# Editing a nanobody against a Simkania CheY homolog

The target is the chemotaxis protein CheY homolog from Simkania.

Target sequence: MVLAASPSSNRILYTDDTEFYRISVSAMLTKLGYTVLSVESAKRALEIIAKDQNFFSYLTDYHMPEMNGASLIRKLQESGINGDFVLHTSDSYDDIAEVIDSLKIRYLQKPATREQFIQLYGRVNQ

Starting nanobody, numbered sequentially along its chain: QVQLVETGGGLVQTGGSLRLSCKASGRTSDISSMGWFRQAPGKERDFVAKIFWSSGATTYADSVKGRFTISRDNASNMVYLLMNNLKPEDTAVYYCAAEKYGEVVIGPGGGYDYWGQGTQVTVSS

Folding the sequences together gives this model.
Amino acid sequence: MVLAASPSSNRILYTDDTEFYRISVSAMLTKLGYTVLSVESAKRALEIIAKDQNFFSYLTDYHMPEMNGASLIRKLQESGINGDFVLHTSDSYDDIAEVIDSLKIRYLQKPATREQFIQLYGRVNQ
Amino acid sequence: QVQLVETGGGLVQTGGSLRLSCKASGRTSDISSMGWFRQAPGKERDFVAKIFWSSGATTYADSVKGRFTISRDNASNMVYLLMNNLKPEDTAVYYCAAEKYGEVVIGPGGGYDYWGQGTQVTVSS
């Protein structure tokens, strides 16, 4: 019998080109007990991940200039990064279900409440 | 459709250890994560630990960090909770839960799609 134990992590990498969401979502996740590193672009996210892959989850906006969130996730998966990937977008699930299903990832609609983030990740500081 | 069955609960003295097991069966390829929750009498269900299926990344509630370890065995579709240095306040029914990929479910189940029946853990003084 093999028990796979992984290092614990409360770190979330959050990619979003909108400053309001970077601040508000990061504050919410911090209140739930997570450490959030937020970045403004997919390019910056790739630079971080090239050096540091110790994240509990990778949360990303979908609609971003130059490289969107789906393309970012696909690139990470093709590079062999195993992770929890979440698209956080105003699009309805029905409009993007094919993207979500083809990438085999999670989805959370914007805007999201505190309860929805608790449901997404859990509340560690309880 | 996924079924979860917990085992390993029981009575243990303060300072002791237990290992809970959760077997997942059915369409287990849909599982994105599994976790443990607990509910003491008269209290709300609390998060304990979570592990993502593909990456193995874990997180824990602060109250159990350093004492509890969540792990998985992909070959057998098992998730475990090793509980060390148990305290009377750890007394609760422990539930295994699983999320599937896709849309995060909003509701009284805490966002998890599948739940086990629960197993009682009692820690005596």

All structures and binding outcomes described here are computed predictions, and none comes from an assay.

Trial 1. The edit E103→T shortens a glutamate in the binder's CDR3 that lies against target Y93 and Y107. Compared with the starting design, the first incumbent, it is predicted to be strongly deleterious. The variant cannot be placed reliably on the target. A short, branched threonine probably fails to cover the two rings as the longer glutamate does.

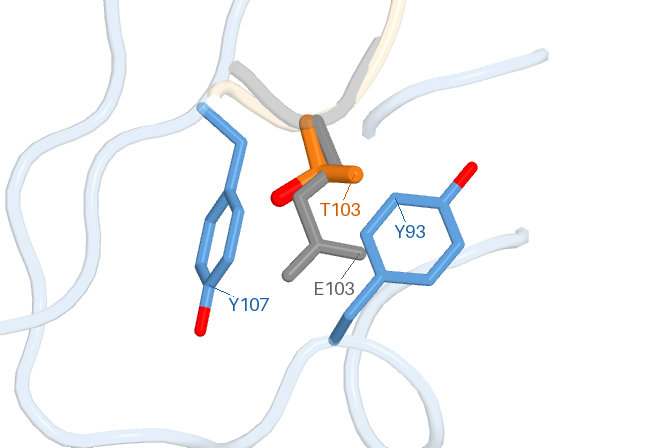
E103→T beside target Y93 and Y107, with the old side chain in gray, the new one in orange and target residues in blue. In every panel, a dashed line is a polar contact in that particular model; the text goes by what most predictions agree on, which may be fewer bonds.

Trial 2. Two CDR3 edits come together, E99→P and V104→R. Binder E99 forms a salt bridge with target R106, while V104 pairs its backbone with target Y107 and rests against Q119 and L120. The combination is predicted to be highly deleterious, and no dependable complex emerges. Proline removes the charge pair and constrains the loop, and arginine brings a long, charged chain to a partly nonpolar site. Either could be responsible.

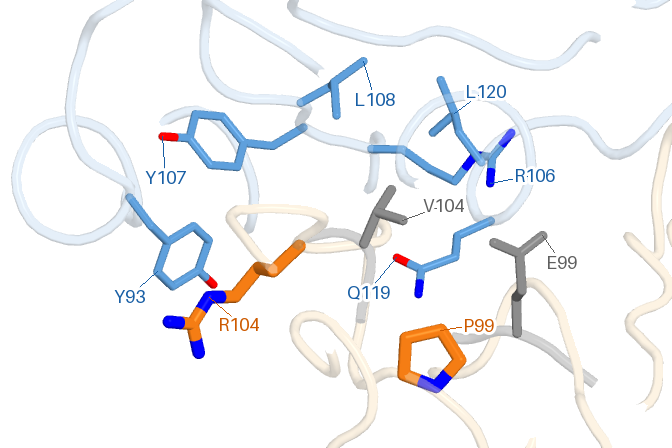
V104→R and E99→P with target R106, Y107, Q119 and L120.

Trial 3. In CDR2, A57→D replaces an alanine that sits against target F56. The predicted effect is severely deleterious, with no well-defined binding mode. The likely cost is that of stripping water from a carboxylate to hold it beside a phenyl ring.

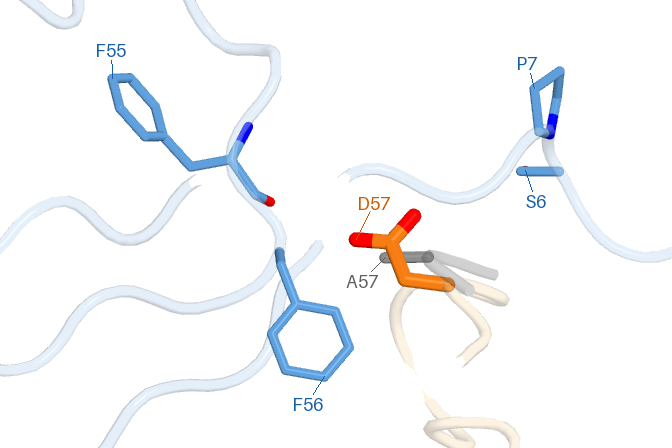
A57→D near target S6, P7, F55 and F56.

Trial 4. S32→Q lengthens a CDR1 serine that only grazes target R106. This edit is predicted to be strongly deleterious. The variant's placement is too uncertain to assign contacts, and the serine's faint contact explains little, though room for a longer side chain may be lacking.

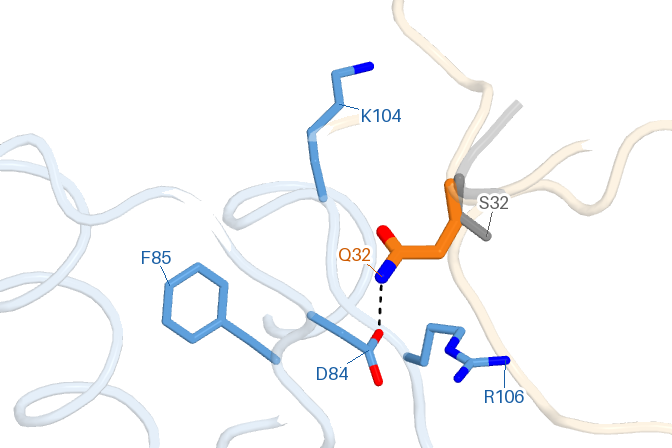
S32→Q near target D84, K104 and R106.

Trial 5. G111→F puts an aromatic ring on a CDR3 glycine at the fringe of target Q119. The prediction is a heavily deleterious change, without a trustworthy bound arrangement. So marginal a contact does not account for this; the loop may need glycine's small size or backbone freedom.

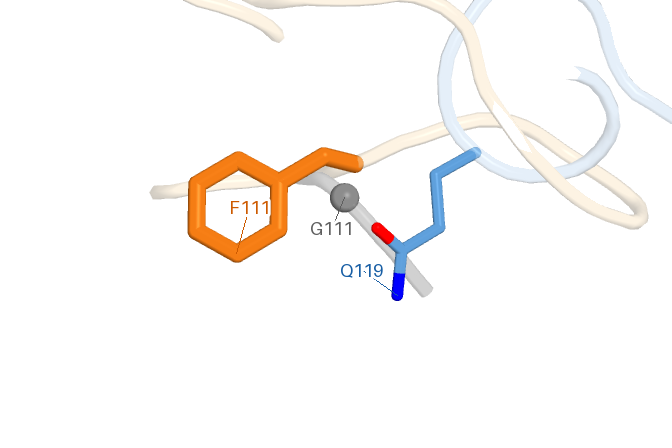
G111→F near target Q119, with the variant laid onto the incumbent's pose.

Trial 6. K50→Y and E99→F exchange two charged binder residues for aromatic ones. K50, in CDR2, hydrogen-bonds to the backbone of target L120 and lies near the like charge of target R106, the salt-bridge partner of E99. Together the edits are predicted to be strongly deleterious, and the complex is left unresolved. Any relief of repulsion is plausibly outweighed by lost polar bonds or added bulk.

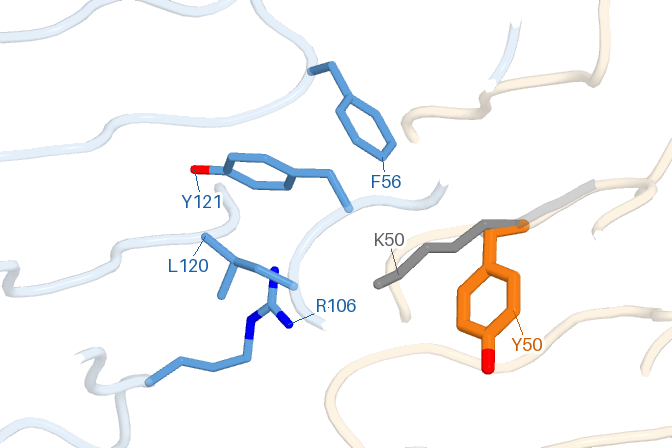
K50→Y among target F56, R106, L120 and Y121, with the variant laid onto the incumbent's pose.

Trial 7. Y101→L alters a CDR3 tyrosine that leans on target K104 and I105. Leucine is predicted to be highly deleterious here, and its contacts cannot be established. Hydrophobicity alone seems insufficient: a broad, flat ring may cover this stretch of the target in a way that a branched chain cannot.

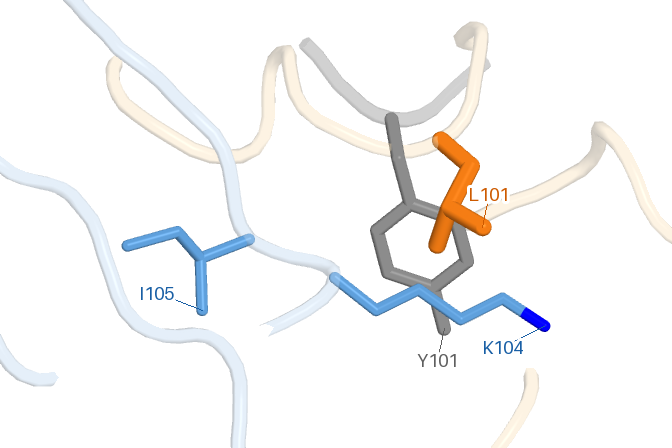
Y101→L beside target K104 and I105, with the variant laid onto the incumbent's pose.

Trial 8. E103→T is now paired with V104→K. In the incumbent, E103 meets target Y93 and Y107, and V104 bonds to the backbone of Y107 while touching target Q119 and L120. The pair is predicted to be severely deleterious, with no settled binding geometry. The threonine edit suffices for a large loss in trial 1, so the lysine's own effect cannot be read.

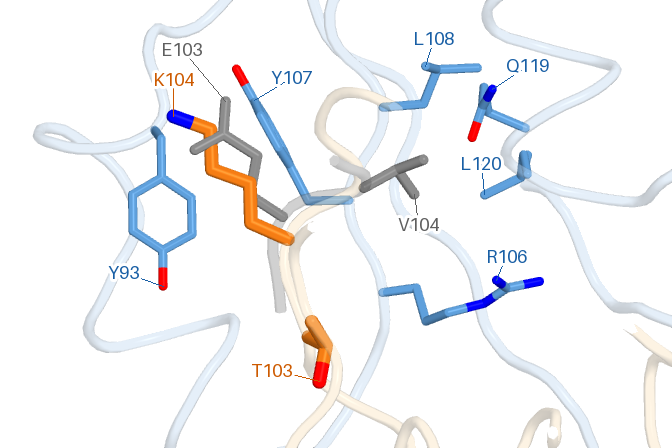
V104→K and E103→T with target Y93, Y107, Q119 and L120.

Trial 9. T58→F changes a CDR2 threonine whose backbone hydrogen-bonds to that of target S9. The edit is predicted to be beneficial, and the variant becomes the incumbent. F58 lies along target A5, S6, P7 and S8. The bond to S9 disappears, as do the bond from binder G56 to target S6 and the contact of binder Y60 with target S8. Broader packing against this N-terminal loop apparently more than repays those losses.

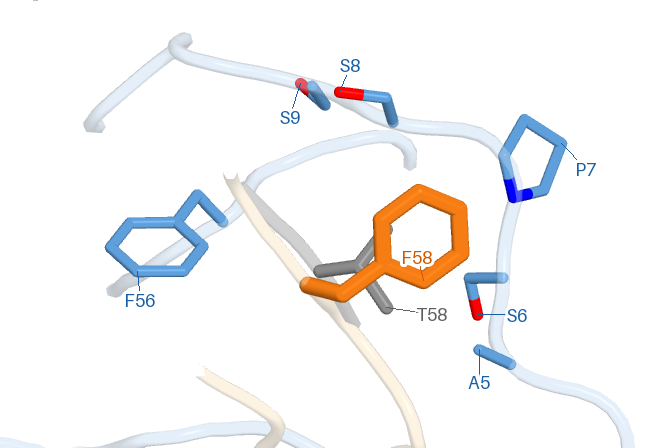
T58→F alongside target A5, S6, P7, S8 and S9.

Trial 10. With F58 carried forward, the edits are T59→R in CDR2 and G110→H in CDR3. T59 hydrogen-bonds to target N10 and nestles against target F56 and V124, whereas G110 just brushes target Q119. The result is predicted to be strongly deleterious. The binder shifts, R59 touches and hydrogen-bonds to target Y34, and H110 finds no lasting partner. Binder F52 trades target D84 for Y121, binder F47 leaves target G122, and binder K50 loses its bond to target L120. Arginine may be too long for the threonine's niche, although the histidine could contribute.

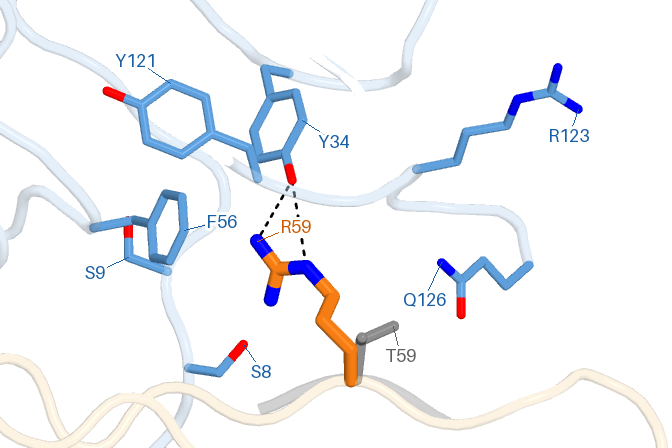
T59→R near target Y34, F56 and Y121, with the old binder laid onto the new pose.

Trial 11. F52→H accompanies G111→D. The CDR2 phenylalanine presses against target F56, D84 and R106, and the CDR3 glycine scarcely reaches target Q119. Prediction marks the pair as highly deleterious and yields no reliable placement. A smaller, more polar ring may weaken the packing at 52, but trial 5 suggests that losing G111 could also be costly.

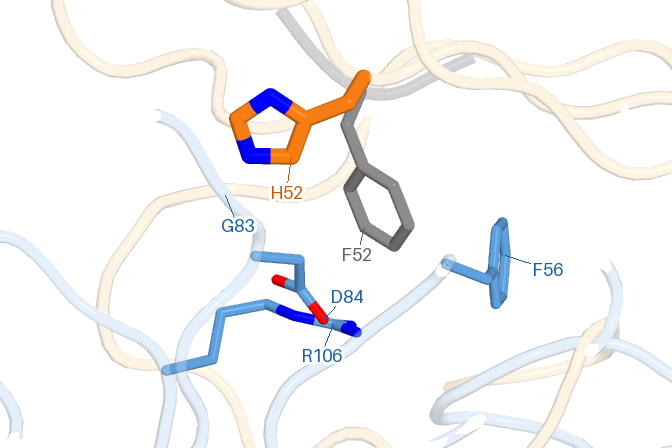
F52→H among target F56, G83, D84 and R106, with the variant laid onto the incumbent's pose.

Trial 12. A57→G removes the binder methyl group that meets target F56. Its removal is predicted to be severely deleterious, leaving the binding mode uncertain. Taken with the aspartate of trial 3, this suggests that the site needs a small nonpolar group. Glycine may also loosen the loop.

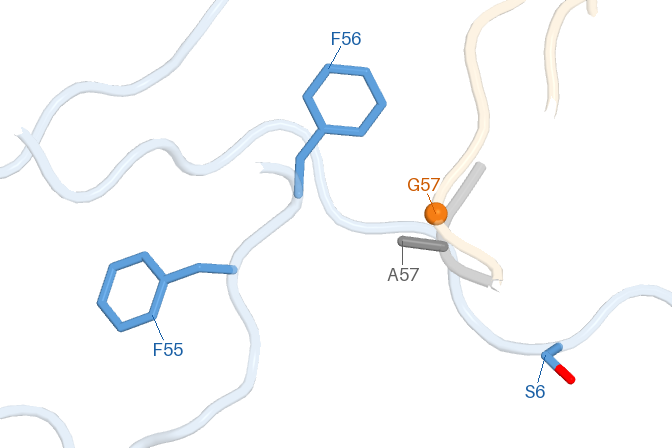
A57→G near target S6, F55 and F56.

Trial 13. G56→S adds a small polar side chain at a CDR2 position that has no persistent target contact in the incumbent. It is predicted to be deleterious. The serine likewise finds no steady partner, so contacts do not explain the loss.

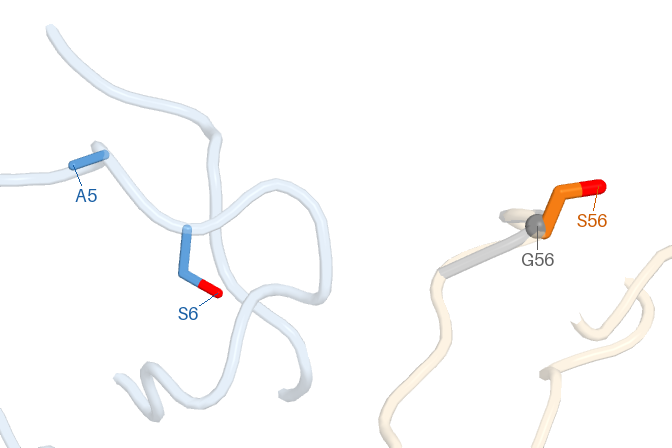
G56→S near target A5 and S6.

Trial 14. G56→V gives the same unengaged binder glycine a branched, nonpolar side chain. This too is predicted to be deleterious. The valine skims target L3 and S6, and framework D46 of the binder gains contact with target Q126. Since both serine and valine fare worse, the loop probably prefers a backbone shape most accessible to glycine.

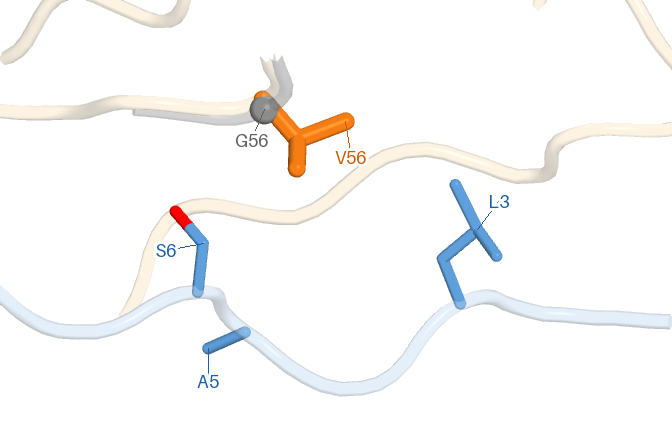
G56→V near target L3, A5 and S6.

Trial 15. S55→F and T59→Y introduce two rings into CDR2. S55 fits against target N82 and G83, while T59 bonds to target N10 and touches F56 and V124. A strongly deleterious effect is predicted, and no credible complex is obtained. Crowding at either site is plausible. It would fit the result with arginine at 59, though neither trial isolates that position.

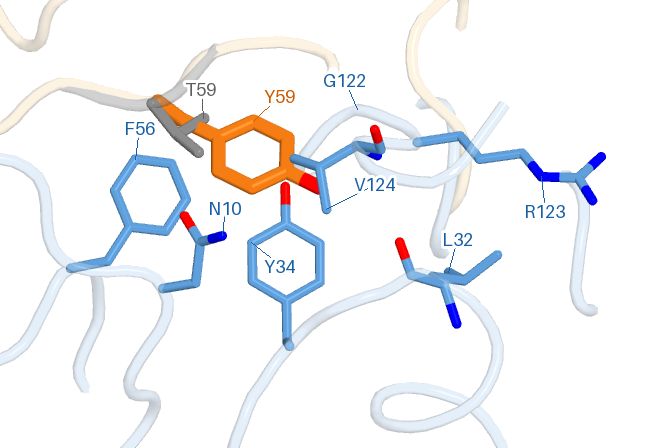
T59→Y among target N10, Y34, F56 and V124, with the variant laid onto the incumbent's pose.

Trial 16. F58→N in CDR2 is combined with V105→S in CDR3. F58 covers target A5 through S8, and V105 makes only glancing contact with target Q119. These edits are predicted to be beneficial, and both pass into the new incumbent. N58 touches target S8 and restores the backbone bond to S9, binder Y60 regains its contact with S8, and S105 remains at the edge of Q119. The gain may come from the recovered backbone pairing, from a polar residue at a lightly engaged position, or from both.

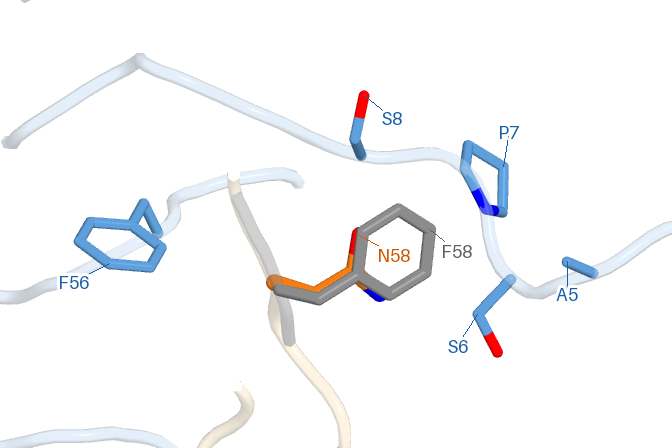
F58→N alongside target A5, S6, P7 and S8.

Trial 17. The edits are S32→K in CDR1 and G107→V in CDR3. In this incumbent S32 rests against target R106, and the backbone of binder G107 hydrogen-bonds to target Q119. The pair is predicted to be highly deleterious. K32 bonds to the backbone of target K104 while binder S29 loses its bond to that residue. V107 keeps the bond to Q119, and binder D62 gains contact with target N125. A long side chain at 32 may fit poorly, as glutamine also suggests, and lysine adds positive charge near R106. Strain from the valine remains possible.

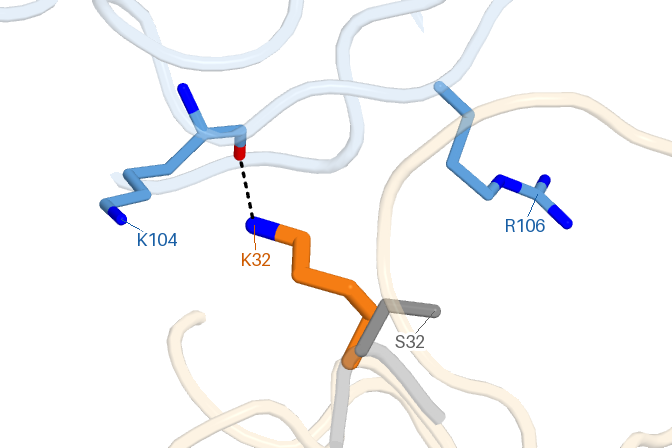
S32→K beside target K104 and R106.

The best design overall is that of trial 16, which differs from the start by T58→N and V105→S. Relative to the starting nanobody, the two edits together are predicted to be strongly beneficial, and the interface is modelled with confidence.

Final sequence: QVQLVETGGGLVQTGGSLRLSCKASGRTSDISSMGWFRQAPGKERDFVAKIFWSSGANTYADSVKGRFTISRDNASNMVYLLMNNLKPEDTAVYYCAAEKYGEVSIGPGGGYDYWGQGTQVTVSS

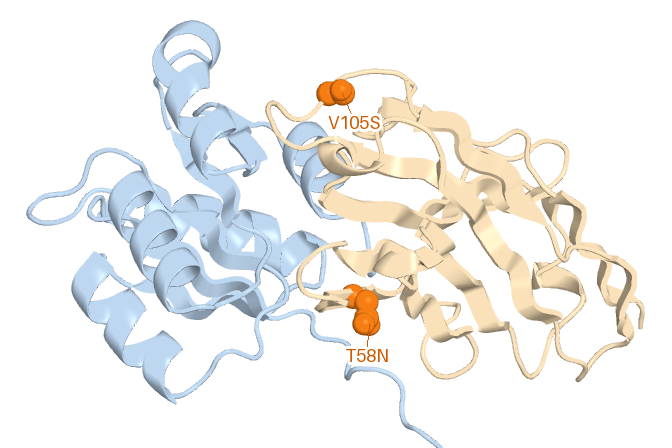
The final complex, with the target in pale blue, the binder in pale orange and the changed side chains N58 and S105 as orange spheres.

The predictions favor a binder whose CDR3 pairs with the target's backbone at I105 and Y107, through binder G102 and V104. Around this pairing they favor an aromatic residue at 101 against target K104 and I105, and glutamate over threonine at 103 against target Y93 and Y107. The best design also keeps an acid at 99 opposite target R106 and a compact nonpolar residue at 104 near target L120, although neither is edited alone.

A second patch centers on target F56, which the binder surrounds with a phenyl ring at 52, a methyl group at 57 and a threonine at 59 that also bonds to target N10. The evidence is most direct for alanine at 57. Binder position 58, facing the target's N-terminal loop, accepts different solutions: phenylalanine offers broad packing, while asparagine, accompanied by serine at 105, retains the backbone bond to target S9 and gives the best predicted result.

The predictions disfavor lengthening binder S32, charging or removing the side chain of A57, and replacing binder glycines 56 and 111, even though these glycines make little or no contact. On the weaker evidence of paired edits, they also disfavor bulky residues at 59 and positive charge at 104.